Q: The target is a helix-turn-helix protein from Bacillaceae, or possibly one domain of it, with this sequence: MNVINISKGQAKTLSTIMALQRQGNVCPSYKELSVITGYNVRNVRKQVSDLVEKGVLIKYQMKLDNGRNAPNAYALSEKLRMAWEDSFKE

The binder is a nanobody, numbered sequentially along its chain, and starts as: QVQLQESGGGLVQAGGSLRLSCAASGNTDSILVVGWYRQAPGKERELVAGILADGSTNYADSVKGRFTISRDNAKNTVYLQMNSLKPEDTAVYYCAVLPLSGRINFNKFNYWGQGTQVTVSS

Co-folded model of the target and the binder:
Amino acid sequence: MNVINISKGQAKTLSTIMALQRQGNVCPSYKELSVITGYNVRNVRKQVSDLVEKGVLIKYQMKLDNGRNAPNAYALSEKLRMAWEDSFKE
Amino acid sequence: QVQLQESGGGLVQAGGSLRLSCAASGNTDSILVVGWYRQAPGKERELVAGILADGSTNYADSVKGRFTISRDNAKNTVYLQMNSLKPEDTAVYYCAVLPLSGRINFNKFNYWGQGTQVTVSS
Repeated sequence: MNVINISKGQAKTLSTIMALQRQGNVCPSYKELSVITGYNVRNVRKQVSDLVEKGVLIKYQMKLDNGRNAPNAYALSEKLRMAWEDSFKE
Repeated sequence: QVQLQESGGGLVQAGGSLRLSCAASGNTDSILVVGWYRQAPGKERELVAGILADGSTNYADSVKGRFTISRDNAKNTVYLQMNSLKPEDTAVYYCAVLPLSGRINFNKFNYWGQGTQVTVSS
């Protein structure tokens, strides 16, 4: 029914984002993700972009108090959560 | 790979409570969903409760209000608190995991525990 295919790198980066959120870090930088996953920053940025495009993640652009860009915040998409909730209706 | 170990089953009188535990080991940071299934004699295995990686929970209608799933991240353990037990809850209870694999299918859990018997006497 609701099958979503993600690459090995996308899965590792997604898993890292979820683990950091459970530890209270909802805004991991690309560099932070790069260090933890072992993928370079360009690969991590593309993996995150692909996960957003596939409807797995939502990315929120964040700003510091001084107006500079902050690391993005992430959440699992409502589409993914709804697919999971639908599995209980069958 | 994820290895699962259930515990906490047993015999209890109707109206009583039990707490099941599912301890996960291995690559536990790659878990998307932990689910509790049960199988009564002569019946198909049914999904009873689940917890998603973001902490959201869901329950089968038959247990809603009586069962609570929770997760202890420090211990990599998921619990099923079962209150107000009825003879109809008698079953083997299985812990199951859906990993963050290359293929996410919420109808196909990949890793299963051995099961723990819950028997509710009248």

Where do they meet?

A: Every structure and binding effect here is a computed prediction, not a measurement. The nanobody's CDR3 runs along target residues V3 to I6 and reaches two helical stretches, around L14 and W84. CDR1 lies near the target's S15 and R22, and CDR2 near its M18, L76, R81 and F88. Each design is compared with the best design so far.

Q: If the binder carried F to Y at position 109, would binding get stronger?

A: Yes, it is predicted to get much stronger. In CDR3, F109 has no steady target contact, whereas tyrosine hydrogen-bonds to the target's W84, probably through its added hydroxyl. This becomes the best design so far.

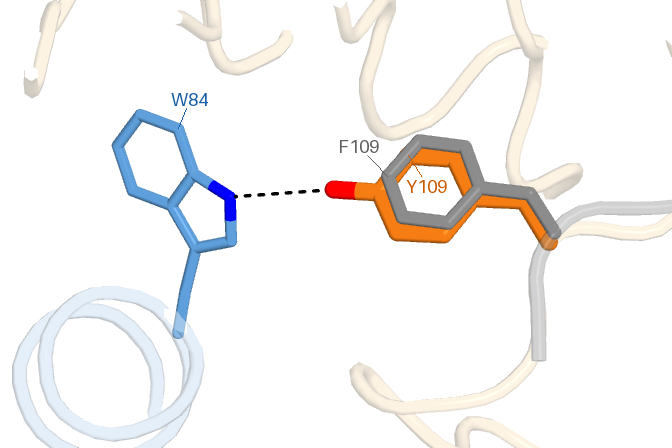
F to Y at position 109 beside W84, with the old side chain gray, the new one orange and target residues blue. Here and below, any dashes link polar atoms that lie close in one sampled model; the discussion ignores those that don't recur across predictions.

Q: What is the effect of Y to V at position 109?

A: Unfavourable: predicted binding suffers. Valine is short, lacks a hydroxyl and loses the bond to the target's W84. A backbone hydrogen bond gained between binder D29 and target S15 does not compensate, so tyrosine stays.

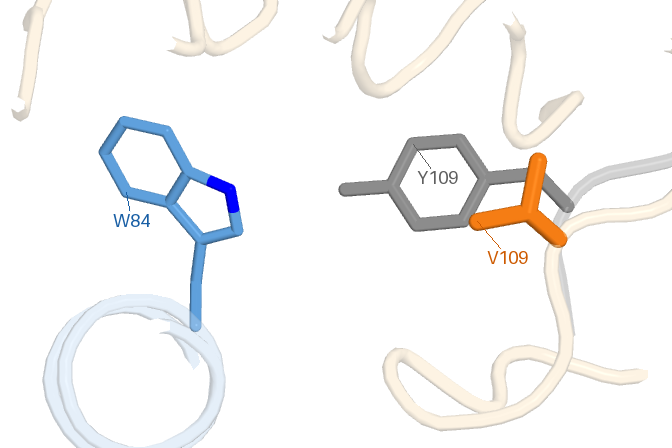
Y to V at position 109, with the target's W84.

Q: Is I to E at position 104 likely to be harmful?

A: Yes, likely very harmful. I104 in CDR3 forms a backbone hydrogen bond with the target's I4. With glutamate, the complex cannot be modelled reliably, so the explanation is tentative: a charge may be unwelcome near the target's hydrophobic I4, I6 and L80.

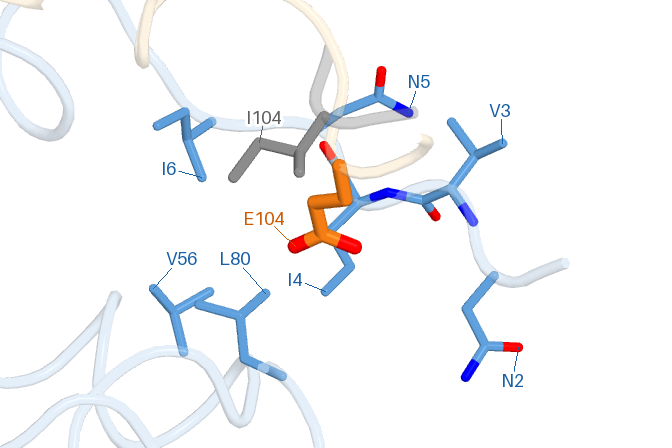
I to E at position 104, overlaid on the earlier pose, with target residues N2 to I6, V56 and L80.

Q: Would L to H at position 52 strengthen binding?

A: No, it is expected to weaken greatly. L52 in CDR2 rests against the target's L76, R81 and W84. Histidine loses L76, and binder A53, D54 and L100 also lose contacts, though S56 and F106 gain some. A polar ring probably suits this largely hydrophobic patch poorly.

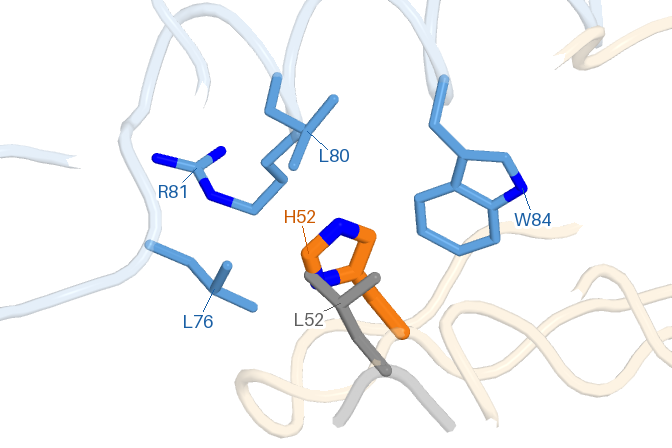
L to H at position 52, among the target's L76, L80, R81 and W84.

Q: How does N to L at position 58 affect binding?

A: Predicted binding suffers. Both side chains at this CDR2 position touch the target's W84, E85 and F88, so the contacts do not explain the decline.

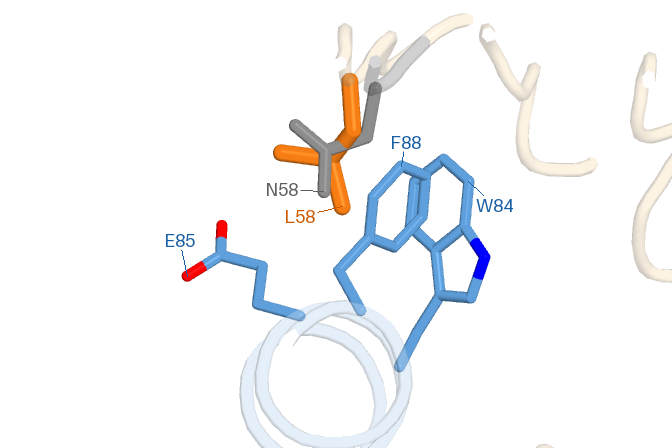
N to L at position 58, with the target's W84, E85 and F88.

Q: Is S to N at position 56 likely to do harm?

A: No, it is likely neutral. S56 in CDR2 only grazes the target's R81 and W84. Asparagine settles against R81 without a predicted benefit, so serine stays.

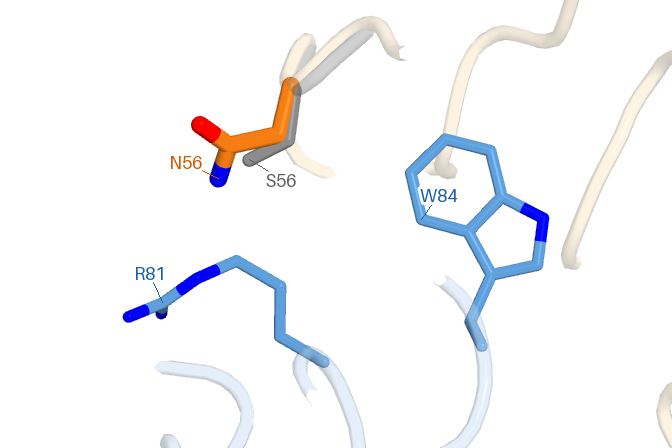
S to N at position 56, near the target's R81 and W84.

Q: With I to F at position 104, would binding get stronger?

A: No, it is predicted to weaken instead. Phenylalanine keeps the backbone bond to the target's I4 and adds contact with I4, I6 and L80. Those gains do not explain the result, though the ring may be too bulky.

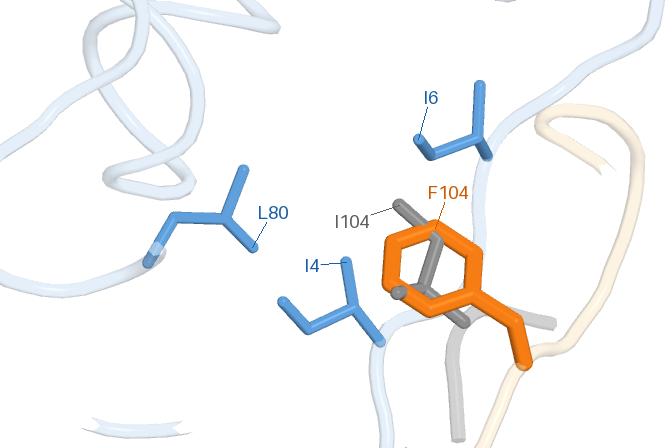
I to F at position 104, against the target's I4, I6 and L80.

Q: What does V to F at position 33 do?

A: It is predicted to be strongly unfavourable. V33 in CDR1 touches the target's W84. Phenylalanine also reaches F88, and binder L47 and S56 gain contacts, but Y109 loses its hydrogen bond to W84. The larger ring plausibly crowds that arrangement.

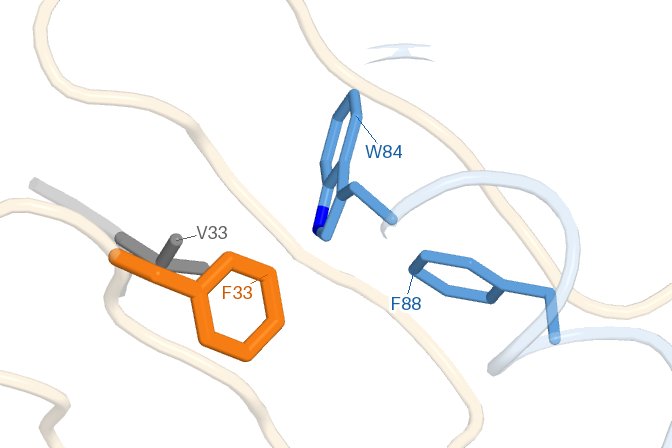
V to F at position 33, with the target's W84 and F88.

Q: Is G to E at position 102 likely to be harmful?

A: No, it is likely beneficial. This CDR3 position keeps its backbone hydrogen bond with the target's I6, and the new side chain lies against K8. Opposite charges may help, although no salt bridge appears. This is now the best design so far.

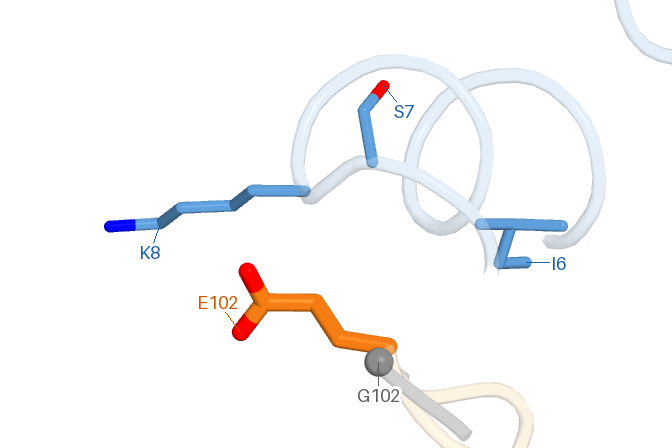
G to E at position 102, beside the target's I6, S7 and K8.

Q: Would L to R at position 100 make binding stronger?

A: No, predicted binding is far weaker. L100 in CDR3 sits against the target's L14 and S15. Arginine keeps both and adds M18, while binder D29 loses touch with target A19. A long, charged side chain probably fits this mostly nonpolar helix face badly.

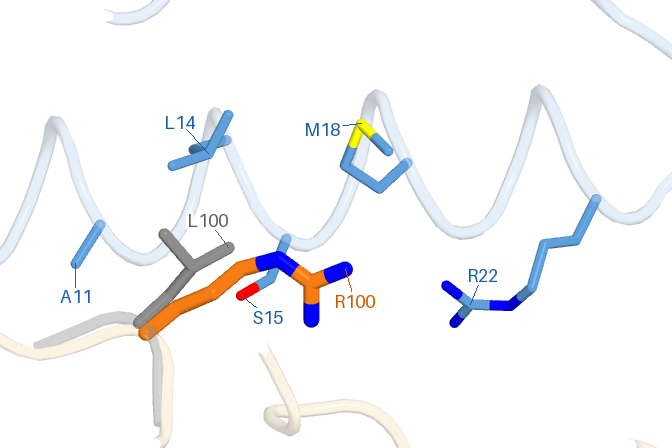
L to R at position 100, with the target's A11, L14, S15, M18 and R22.

Q: What is the effect of S to W at position 56?

A: Neutral: predicted binding is essentially unaltered. Where serine hardly makes contact, tryptophan leans on the target's R81 and W84 and hydrogen-bonds to E85. As with asparagine, added contact brings no advantage, so serine stays.

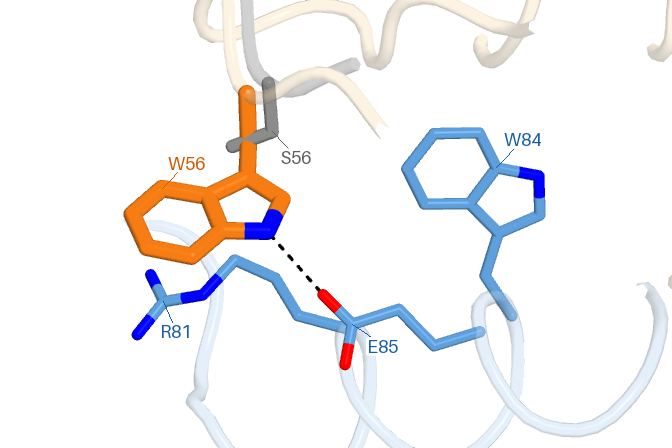
S to W at position 56, with the target's R81, W84 and E85.

Q: Is S to T at position 101 likely to hurt?

A: No, it is likely neutral. Both residues at this CDR3 position merely brush the target's I6 and A11, so the extra methyl seems to have little to do. Binder S56 gains contact with target R81, but the substitution is not kept.

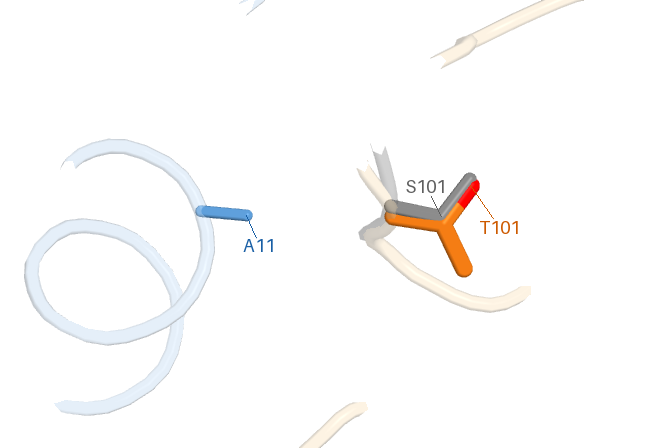
S to T at position 101, near the target's A11.

Q: If the binder carried Y to I at position 109, would binding improve?

A: No, it is expected to weaken. Like valine, isoleucine cannot supply the hydrogen bond to the target's W84, and binder N58 also loses target E85. New contacts from binder T28, S56 and L100 fail to offset this.

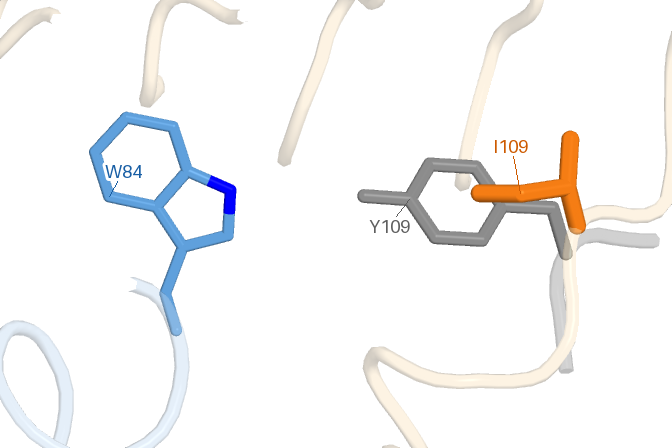
Y to I at position 109, with the target's W84.

Q: How does N to L at position 58 fare now that the binder carries E102?

A: Predicted binding suffers again. Leucine touches the same target residues as asparagine, W84, E85 and F88, and binder T28 gains a backbone hydrogen bond to target R22. The cause remains unclear.

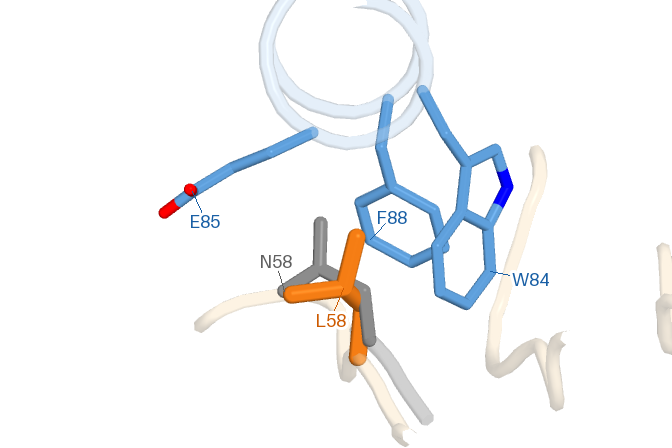
N to L at position 58, beside the target's W84, E85 and F88.

Q: Is R to H at position 103 likely to be harmful?

A: No, it is likely neutral. This CDR3 position trades contact with the target's V3 for a hydrogen bond to N5, apparently an even exchange. Arginine stays.

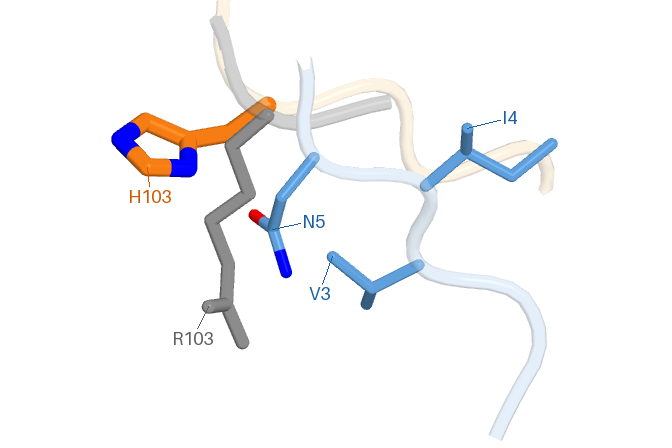
R to H at position 103, along the target's V3, I4 and N5.

Q: Would L to I at position 100 strengthen binding?

A: Yes, it is predicted to. Isoleucine keeps the target's L14 and S15 and adds A11. Binder L52 also gains target L80, and binder F106 meets target N2, forming a backbone hydrogen bond. Branching nearer the backbone may fit the helix better while staying nonpolar. This becomes the best design so far.

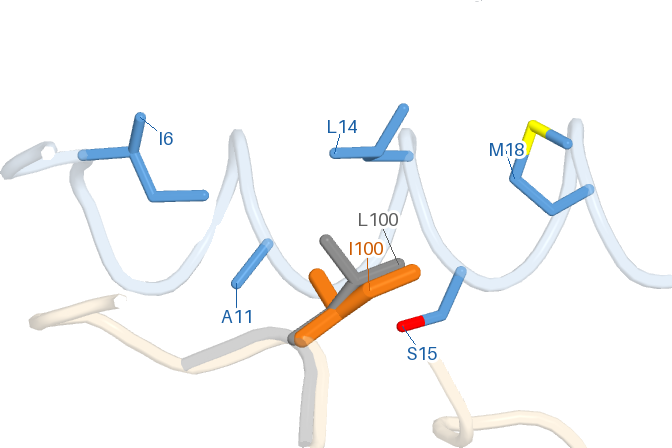
L to I at position 100, with the target's I6, A11, L14, S15 and M18.

Q: What is the effect of G to E at position 50?

A: Unfavourable: predicted binding suffers. G50 in CDR2 scarcely meets the target's W84 and F88. Glutamate contacts both and hydrogen-bonds to W84, but binder Y109 loses its own bond there, and A53 and N58 each lose a contact. Filling this space seems to displace better interactions.

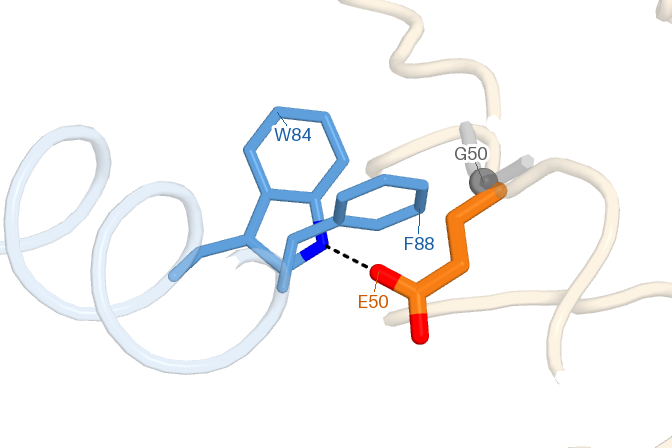
G to E at position 50, with the target's W84 and F88.

Q: Is N to F at position 58 likely to do harm?

A: No, it is likely neutral, and asparagine stays. The target contacts remain W84, E85 and F88. Since phenylalanine is tolerated, lost polarity alone cannot explain leucine's decline; a flat side chain may matter.

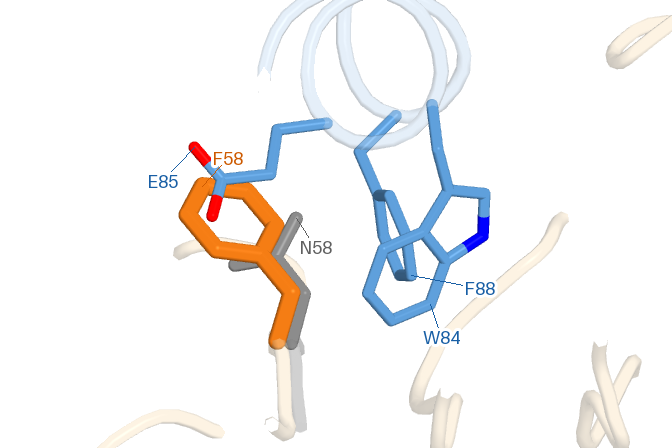
N to F at position 58, against the target's W84, E85 and F88.

Q: Which design is best overall?

A: The one combining F to Y at position 109, G to E at position 102 and L to I at position 100. It is predicted to bind far better than the start, with a confidently modelled interface. Its sequence is: QVQLQESGGGLVQAGGSLRLSCAASGNTDSILVVGWYRQAPGKERELVAGILADGSTNYADSVKGRFTISRDNAKNTVYLQMNSLKPEDTAVYYCAVLPISERINFNKYNYWGQGTQVTVSS

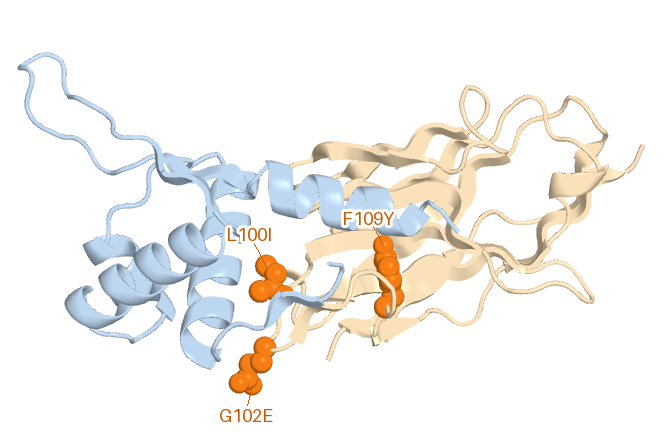
The final complex, with the target pale blue, the binder pale orange and the substituted side chains as orange spheres.

Q: What does this target want from a binder?

A: The predictions favour a CDR3 whose backbone pairs with the target's N2, I4 and I6, through binder positions 106, 104 and 102. They favour isoleucine at 104, glutamate at 102 beside target K8, and isoleucine at 100 against target A11, L14 and S15.

The target's W84 is the other centre, surrounded by binder V33, L52, N58, F106 and Y109. There, the predictions favour tyrosine at 109 for its hydrogen bond, hydrophobic leucine at 52, small residues at 33 and 50, and asparagine or phenylalanine over leucine at 58. Binder positions 56, 101 and 103 tolerate the substitutions tried, without gain.

They disfavour charge at 100 and 104, a large ring at 33 or 104, histidine at 52, and changes that cost Y109 its bond to W84. Extra contacts alone are no sign of better predicted binding.